# Minibinder interface review: a Chloroflexota molybdopterin-dependent oxidoreductase

The target is a molybdopterin-dependent oxidoreductase from a Chloroflexota bacterium, possibly a single domain of it.

Target sequence: MQIRGGLPEHPVPDRVRQTALGSIRIHGLVERELTVDAGELAVAEHVTLEEPFTCEEGWTVPGLRWTGISLADVLARARPLATARFVHVWSGSYSISLPLAQAERVLLCDMLDGVPLPIQHGGPWRLVIPGGQCFSSVKWVDRLELTLEEGQSTGELIARQRLAPSADFST

Starting binder: MSELEELMEEFERIAEDVESEEQLERARELKRKVADYAFPYQGNDEAIETFLTLHKIYQEVKREFRRR

The predicted pose of the binder on its target:
Amino acid sequence: MQIRGGLPEHPVPDRVRQTALGSIRIHGLVERELTVDAGELAVAEHVTLEEPFTCEEGWTVPGLRWTGISLADVLARARPLATARFVHVWSGSYSISLPLAQAERVLLCDMLDGVPLPIQHGGPWRLVIPGGQCFSSVKWVDRLELTLEEGQSTGELIARQRLAPSADFST
Amino acid sequence: MSELEELMEEFERIAEDVESEEQLERARELKRKVADYAFPYQGNDEAIETFLTLHKIYQEVKREFRRR
Repeated sequence: MQIRGGLPEHPVPDRVRQTALGSIRIHGLVERELTVDAGELAVAEHVTLEEPFTCEEGWTVPGLRWTGISLADVLARARPLATARFVHVWSGSYSISLPLAQAERVLLCDMLDGVPLPIQHGGPWRLVIPGGQCFSSVKWVDRLELTLEEGQSTGELIARQRLAPSADFST
Repeated sequence: MSELEELMEEFERIAEDVESEEQLERARELKRKVADYAFPYQGNDEAIETFLTLHKIYQEVKREFRRR
């Protein structure tokens, strides 16, 4: 499906096609490690956010309407421990770590422009960070990990290696 | 042999015995080429895993080279 200004579509990885879609594991610094599926989340409170979608490659898709569940509300099901400071959002080996304090503003989205989010655009669950770059918009989210320290955001690592010379990125 | 495998093999040959800045820069460039395979596919698992492996090795090799 073409979405407002040509939001890019990418190949769907085999792991996504081969597993039960919409299952999300929540673990780490929590009282309750659990797995939720799309059906359990479908009845949760959804909010709509209209945000431009900005890519680190220098383009922006204006006016997208993202509908989903606050990441904080999803995490609350596992009752994060008082020591948790970050959430590490995974799809396979691709990941973004963000401060837990930001989770109330971040959406785990299952709808785009009023229709179910297509698998080619990251459905059934795509992370949307207001003001974030597209590398932070993790597609096909399957795991949320609560941590004390910031995790290595492999998505950012890959994006930075591509965009900046080694002087700023290399170690 | 895929292009990704070829990039990885060249990287590994260089990483076994880095003796110059030129070799270190070549290793970094190979790592960047692998990152191009990992983006924009976000879900290209092979490229992502390969990049992460090369990145870890590169950091260690760079550290060892700089100590000399």

Nothing was tested at the bench; all structures and binding effects come from a model.

## Position 42 and its partners

The first mutant combined A35G, P40L and Q42Y and was a poorer predicted binder than the starting design. G35 gave up alanine's contact with target Q161, and L40 only grazed target H10, where proline had rested. In the binder's loop, Y42 reached target W140 and kept a hydrogen bond to the target backbone at K139, but lost the one at S137. Any of these losses could have contributed.

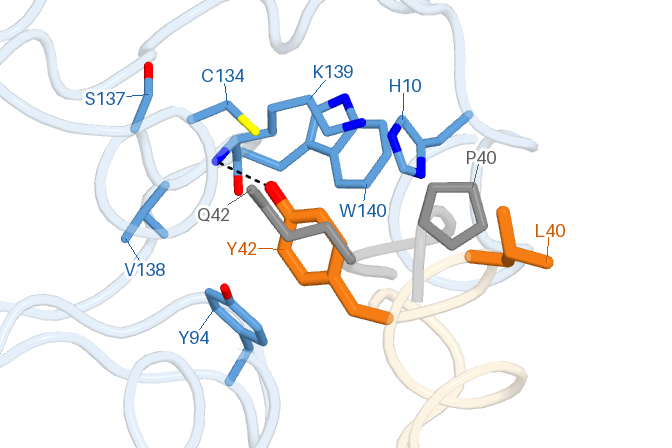
Q42Y and P40L near target H10, Y94, K139 and W140, with old side chains in gray, new ones in orange and target residues in blue. Only one of the repeated predictions is pictured each time, with dashes for its possible hydrogen bonds; the description keeps to bonds found in a majority of the models.

F39L, Q42K and F51K together were expected to reduce affinity sharply, and no reliable complex emerged. Binder F39 had lain against target E56, E57 and R162, and binder F51 against target L157, I158 and Q161. Removing both rings while placing a positive charge beside target K139 offered several plausible causes.

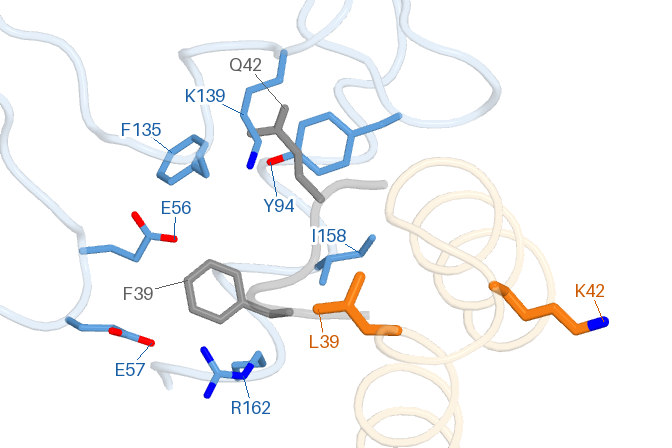
Q42K and F39L overlaid on the lead's pose, near target E56, E57, Y94, K139 and R162.

With D36N, Q42D and L52F, the binder underperformed badly in silico and could not be placed with confidence. The replacements removed the charge that paired with target R162, shortened the side chain that reached the target backbone, and enlarged the one against target T154. Their effects could not be separated.

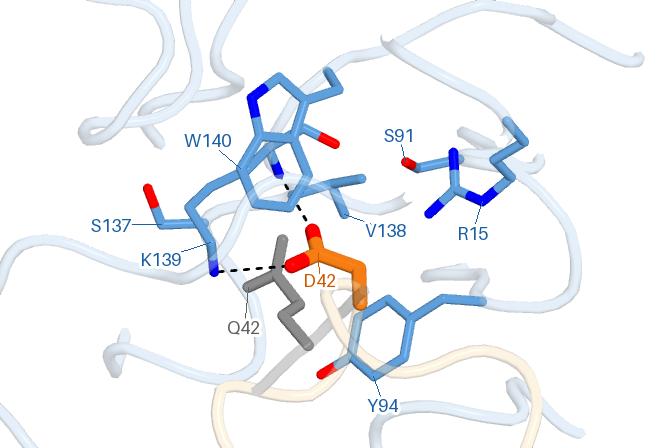
Q42D among target Y94, S137, K139 and W140.

A mutant carrying E25L, Q42R and G43E was expected to be a much weaker binder, again with an uncertain pose. Binder E25 and G43 had been only marginal contacts. Arginine may have been too long or too positive beside target K139, and losing glycine may have strained the loop.

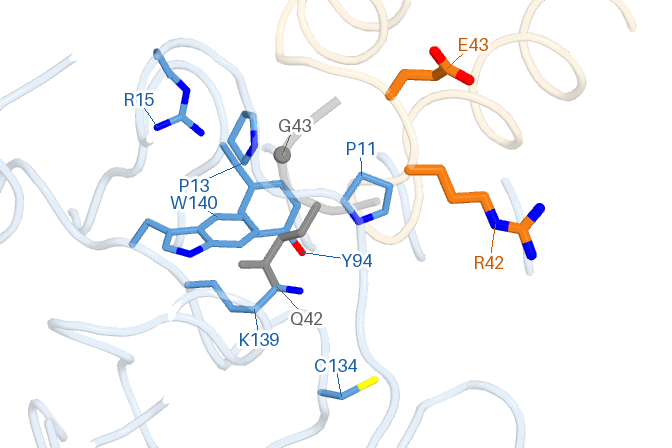
Q42R and G43E superimposed on the lead's pose, near target P13, R15, Y94 and K139.

## Side chains around target I158

F51H alone gave a poorer predicted binder with no dependable pose. From helix 3, phenylalanine had covered target L157, I158 and Q161. The smaller, more polar histidine ring was probably a poor match for this largely nonpolar patch.

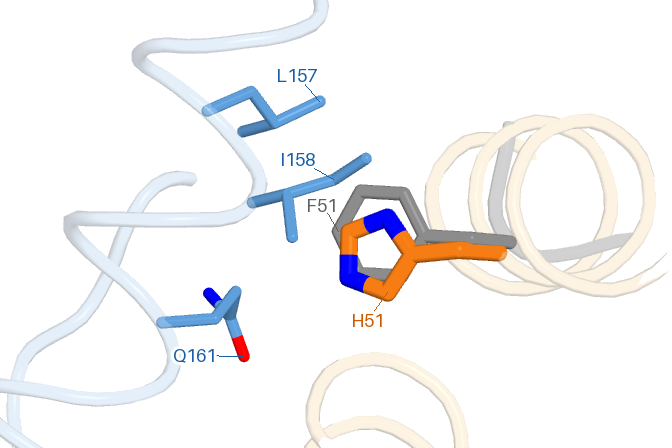
F51H beside target L157, I158 and Q161.

F39R, also made alone, was far inferior by the score, and the model found no convincing placement. Arginine might seem suited to target E56 and E57, but the original helix 2 ring also lay against target R162. Together with the leucine mutant, this suggested a need for a broad, uncharged side chain.

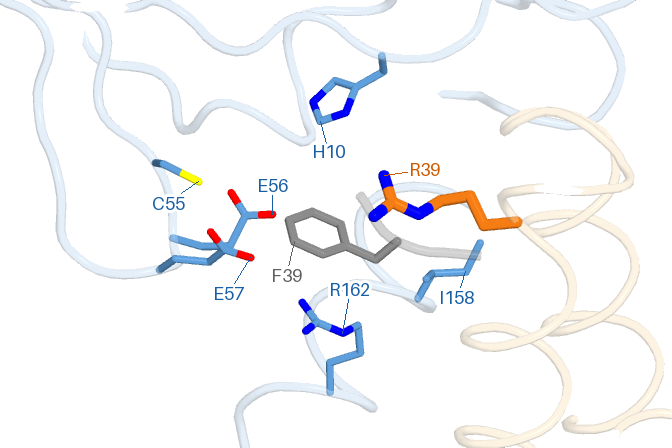
F39R overlaid on the lead's pose, near target E56, E57, I158 and R162.

The combination of G43M, I48M and E49T underperformed in silico. M43 added contacts with target H10, K139 and W140, while M48 stayed against target Y94 and I158 but traded S93 for T154. T49 lost glutamate's hydrogen bond to target S93. The added nonpolar contact apparently did not make up for the looser hold on that serine or the loss of glycine.

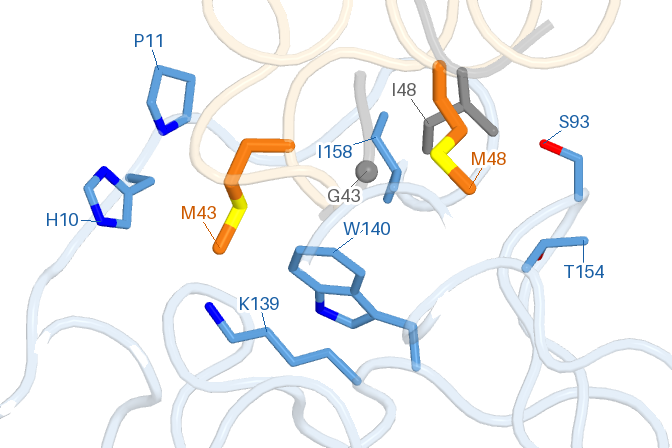
I48M and G43M with target H10, S93, K139, W140 and I158.

## Polar contacts along the helices and loop

R28E, R32K and K62I left predicted affinity about unchanged, and the starting design remained the current lead. Binder positions 28 and 62 were peripheral before and after. K32 kept arginine's contact with target Q161, added target R162 and hydrogen-bonded to the target backbone at A164. These new contacts brought no net benefit.

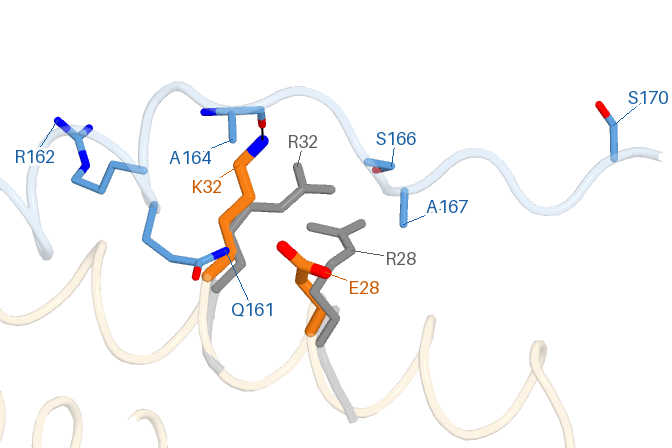
R32K and R28E near target Q161, R162, A164 and S166.

The mutant with R32Q, D45L and Q59M was expected to be a weaker binder. Q32 gained hydrogen bonds to the target backbone at Q161 and R162, and M59 reached target T171. However, L45 could not keep aspartate's salt bridge to target R15, and binder Q42 lost its bond to the target's S137 backbone. Those losses were the likelier cause.

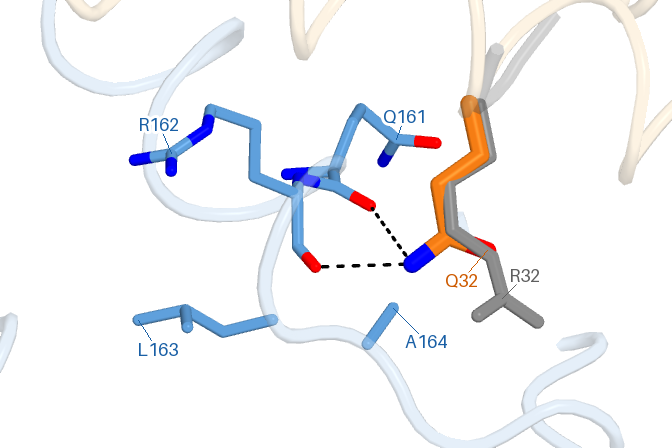
R32Q alongside target Q161, R162, L163 and A164.

Q42L on its own was expected to reduce affinity. Leucine still touched target Y94 but lost the contacts with target V138 and K139 and both hydrogen bonds to the target backbone. With position 42 isolated, glutamine's amide appeared to supply something that a nonpolar side chain of similar size could not.

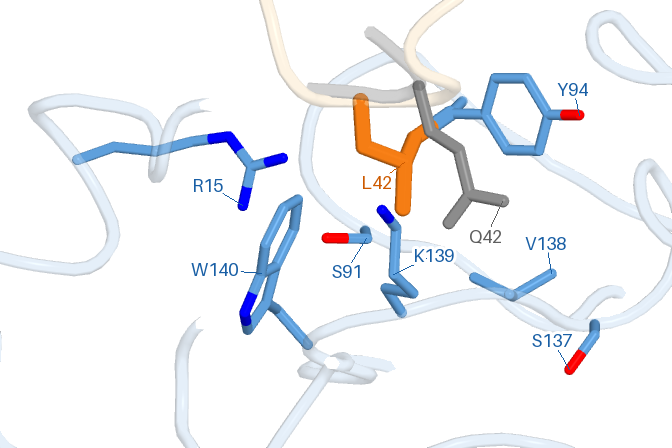
Q42L among target Y94, S137, V138 and K139.

## The face against target L157 to P165

V34A, D36V and H55Y together outperformed the starting design in silico, and this mutant became the current lead. Y55 extended histidine's contact with target L157 to Q161. V36 exchanged the salt bridge to target R162 for nonpolar contact with that residue, while position 34 stayed off the interface. Binder R32 moved from target Q161 to R162, bonding to its backbone, and binder R28 met target P165. Broader coverage of the target helix may explain the gain, though no replacement could be credited alone.

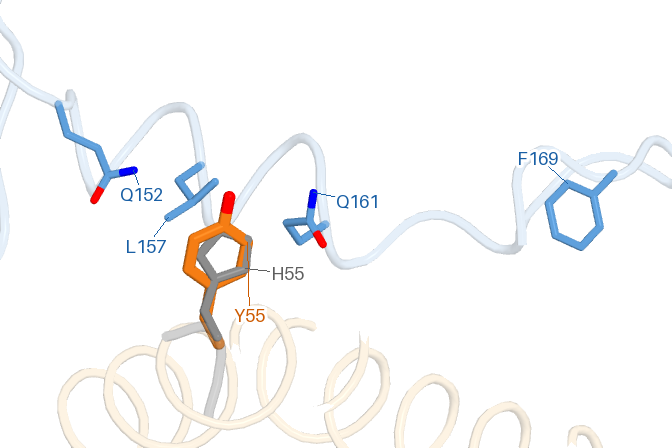
H55Y near target L157, Q161 and F169.

Added to this lead, A38I made a much poorer predicted binder. Isoleucine touched target I158 just as alanine had, but the pose shifted, separating binder R32 from target R162 and binder R28 from target P165. The branched side chain probably needed more room than this spot on helix 2 offered.

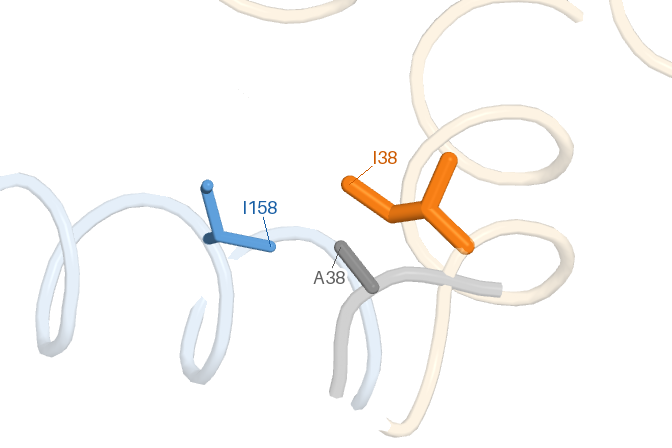
A38I against target I158.

K31E, R32F and L52M were jointly expected to weaken binding greatly. E31 preserved the hydrogen bond to target Q161, and M52 spread from target T154 to Q152 and L157. F32 stayed against target R162 but lost the bond to its backbone, and binder D45 lost some contact with target R15. These losses may have mattered, but did not clearly account for so large a drop.

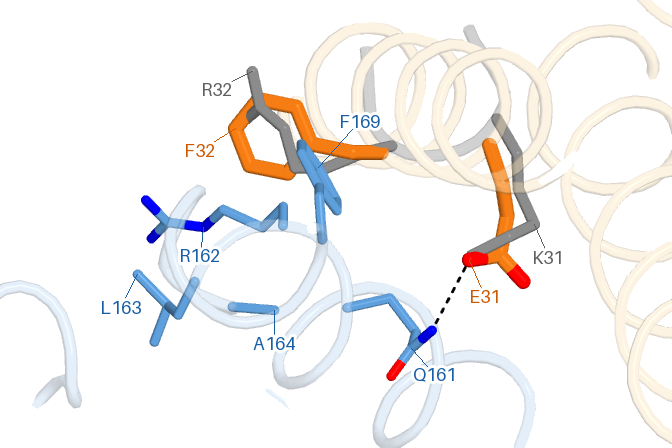
R32F and K31E near target Q161, R162 and L163.

The conservative R28K was inferior by the score. Lysine kept the charge but only brushed target P165, where arginine had made firm contact. That contact may have helped this lead, although the starting design had lacked it and had tolerated E28 in a combined mutant.

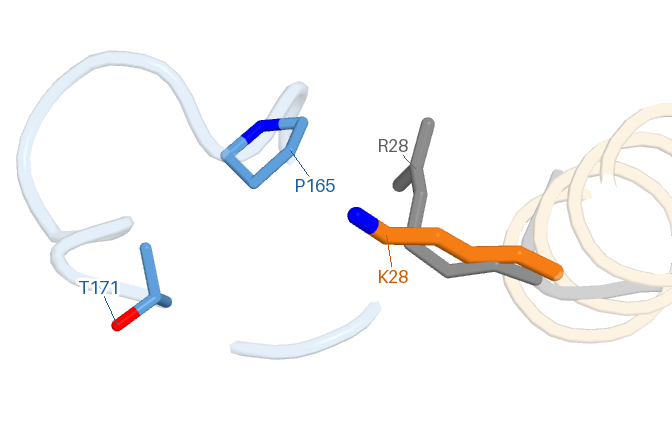
R28K near target P165 and T171.

A35S underperformed by a wide margin in silico. Alanine had fitted against target Q161 and R162, whereas serine kept only Q161, and binder R32 and R28 lost their holds on target R162 and P165. A hydroxyl was probably costly in this snug spot, and serine also favors helices less than alanine does.

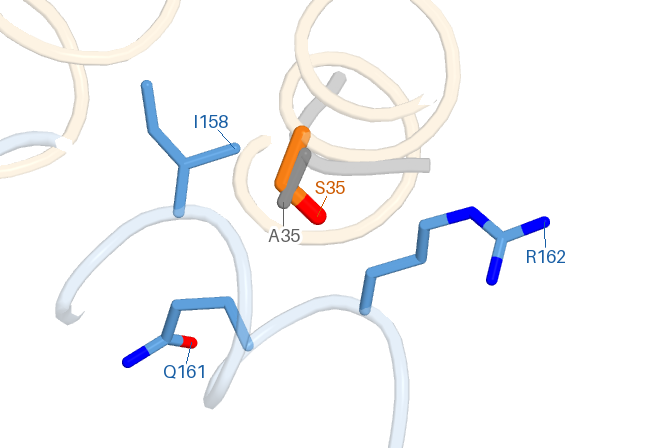
A35S with target I158, Q161 and R162.

## The loop and its flanking helices

Y41H, D45N and F51Y produced a far poorer predicted binder whose placement was unreliable. The replacements shrank the ring against target H10, removed the charge paired with target R15, and added a hydroxyl at the target's L157–I158 patch. The result fitted earlier losses involving binder positions 45 and 51 without isolating either.

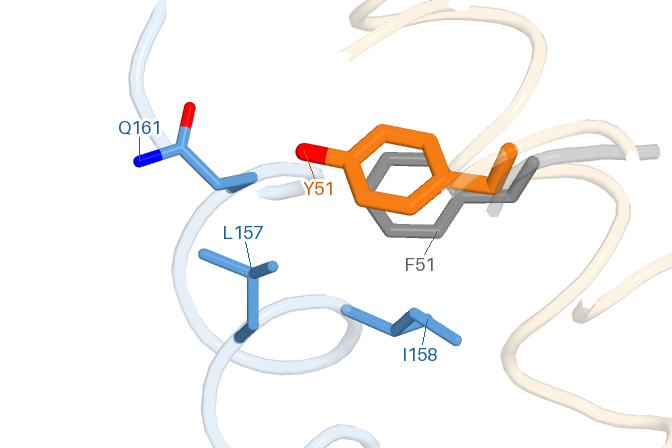
F51Y beside target L157, I158 and Q161.

Combining A35F with Y41H and D45N was likewise expected to cut affinity steeply, with no trustworthy pose. Phenylalanine was probably too large for alanine's place against target Q161 and R162. However, the pair shared with the previous mutant could have explained both outcomes.

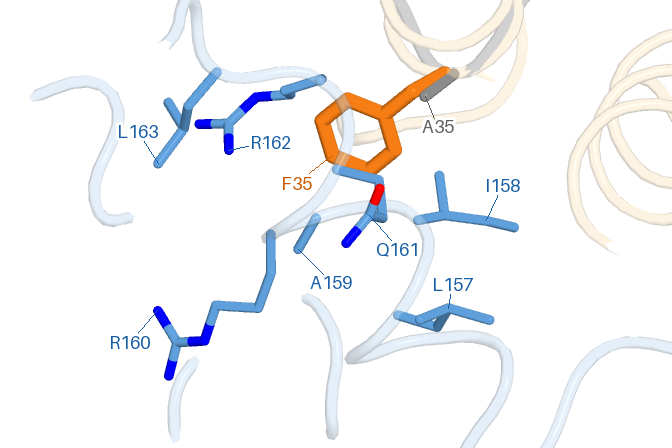
A35F superimposed on the lead's pose, beside target I158, Q161 and R162.

R28L, V36Q and Q42W yielded a mutant expected to bind far more weakly. L28 touched target S166 in place of P165, and Q36 stayed against target R162. W42 reached target C134 and F135 but made neither of glutamine's bonds to the target backbone. Extra bulk at this position seemed a poor substitute for hydrogen bonding, though the other replacements may have contributed.

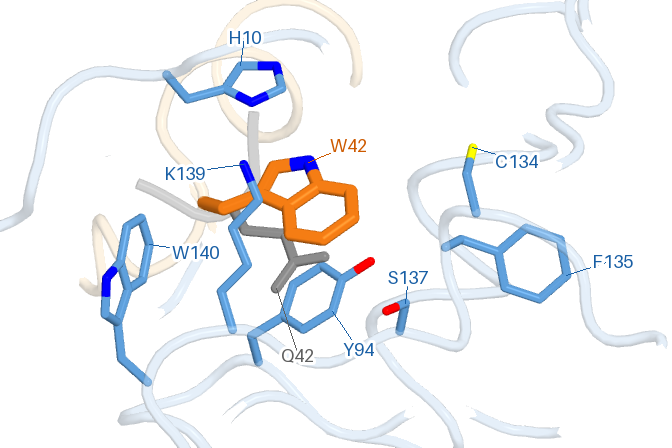
Q42W among target Y94, C134, F135 and K139.

P40E was expected to enhance affinity and became the current lead. Proline, at the end of helix 2, had only skimmed target H10, whereas E40 hydrogen-bonded to it through the binder backbone. Binder F39 traded target E57 for F135, binder Y41 moved from target H10 to P11, and binder Q42 gained a hydrogen bond to target K139. Removing proline may have freed the backbone to settle. L40 had made no such bond in the first mutant, so the identity of the new residue, or its neighbors, probably mattered too.

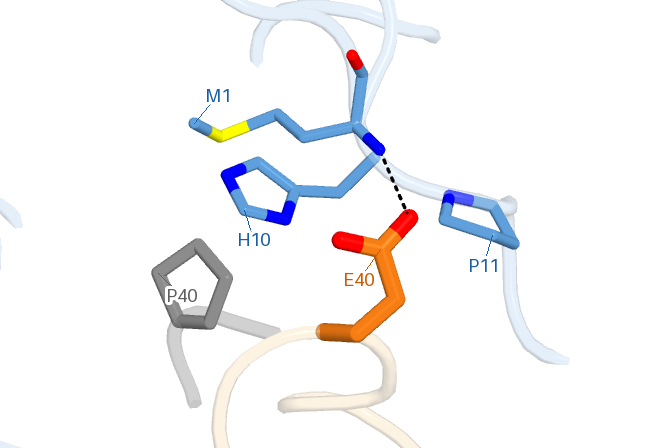
P40E near target H10 and P11, with the earlier binder overlaid on the mutant's pose.

## What this target wants

The best design carried V34A, D36V, P40E and H55Y. It was a far better predicted binder than the start, with a confidently modelled interface.

Final binder: MSELEELMEEFERIAEDVESEEQLERARELKRKAAVYAFEYQGNDEAIETFLTLYKIYQEVKREFRRR

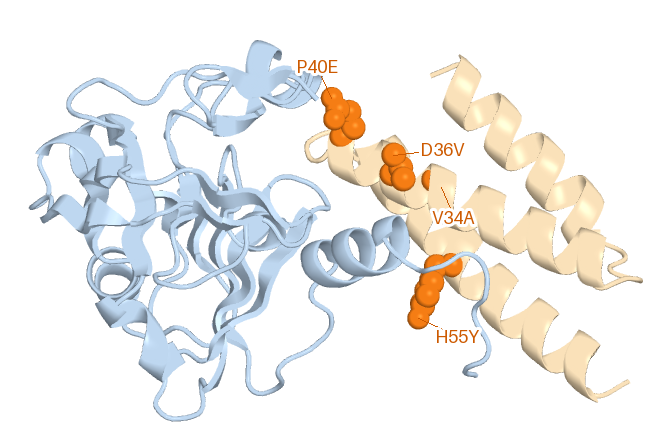
The final complex, with the target in pale blue, the binder in pale orange and side chains that differ from the start as orange spheres.

The predictions favored close, largely nonpolar coverage of the target helix from L157 to R162. On the binder, that meant phenylalanine at 39 and 51 and alanine at 35 and 38, where the two helices met closely. I48 and L52 extended the surface to target Y94 and T154. V36 and Y55 belonged to the same face, but were supported only as part of a group.

Around that patch, the predictions favored specific polar partners: binder Q42 at target K139, D45 at target R15, E49 at target S93 and K31 at target Q161. Evidence was strongest for Q42, since every mutant that replaced it fared worse; the others were changed only in combinations. Glutamate was preferred to proline at binder position 40, and arginine to lysine at 28.

The predictions argued against extra bulk at binder position 38, a hydroxyl at 35, polar replacements for either phenylalanine, and trading the hydrogen bonds of Q42 or the salt bridge of D45 for nonpolar contact.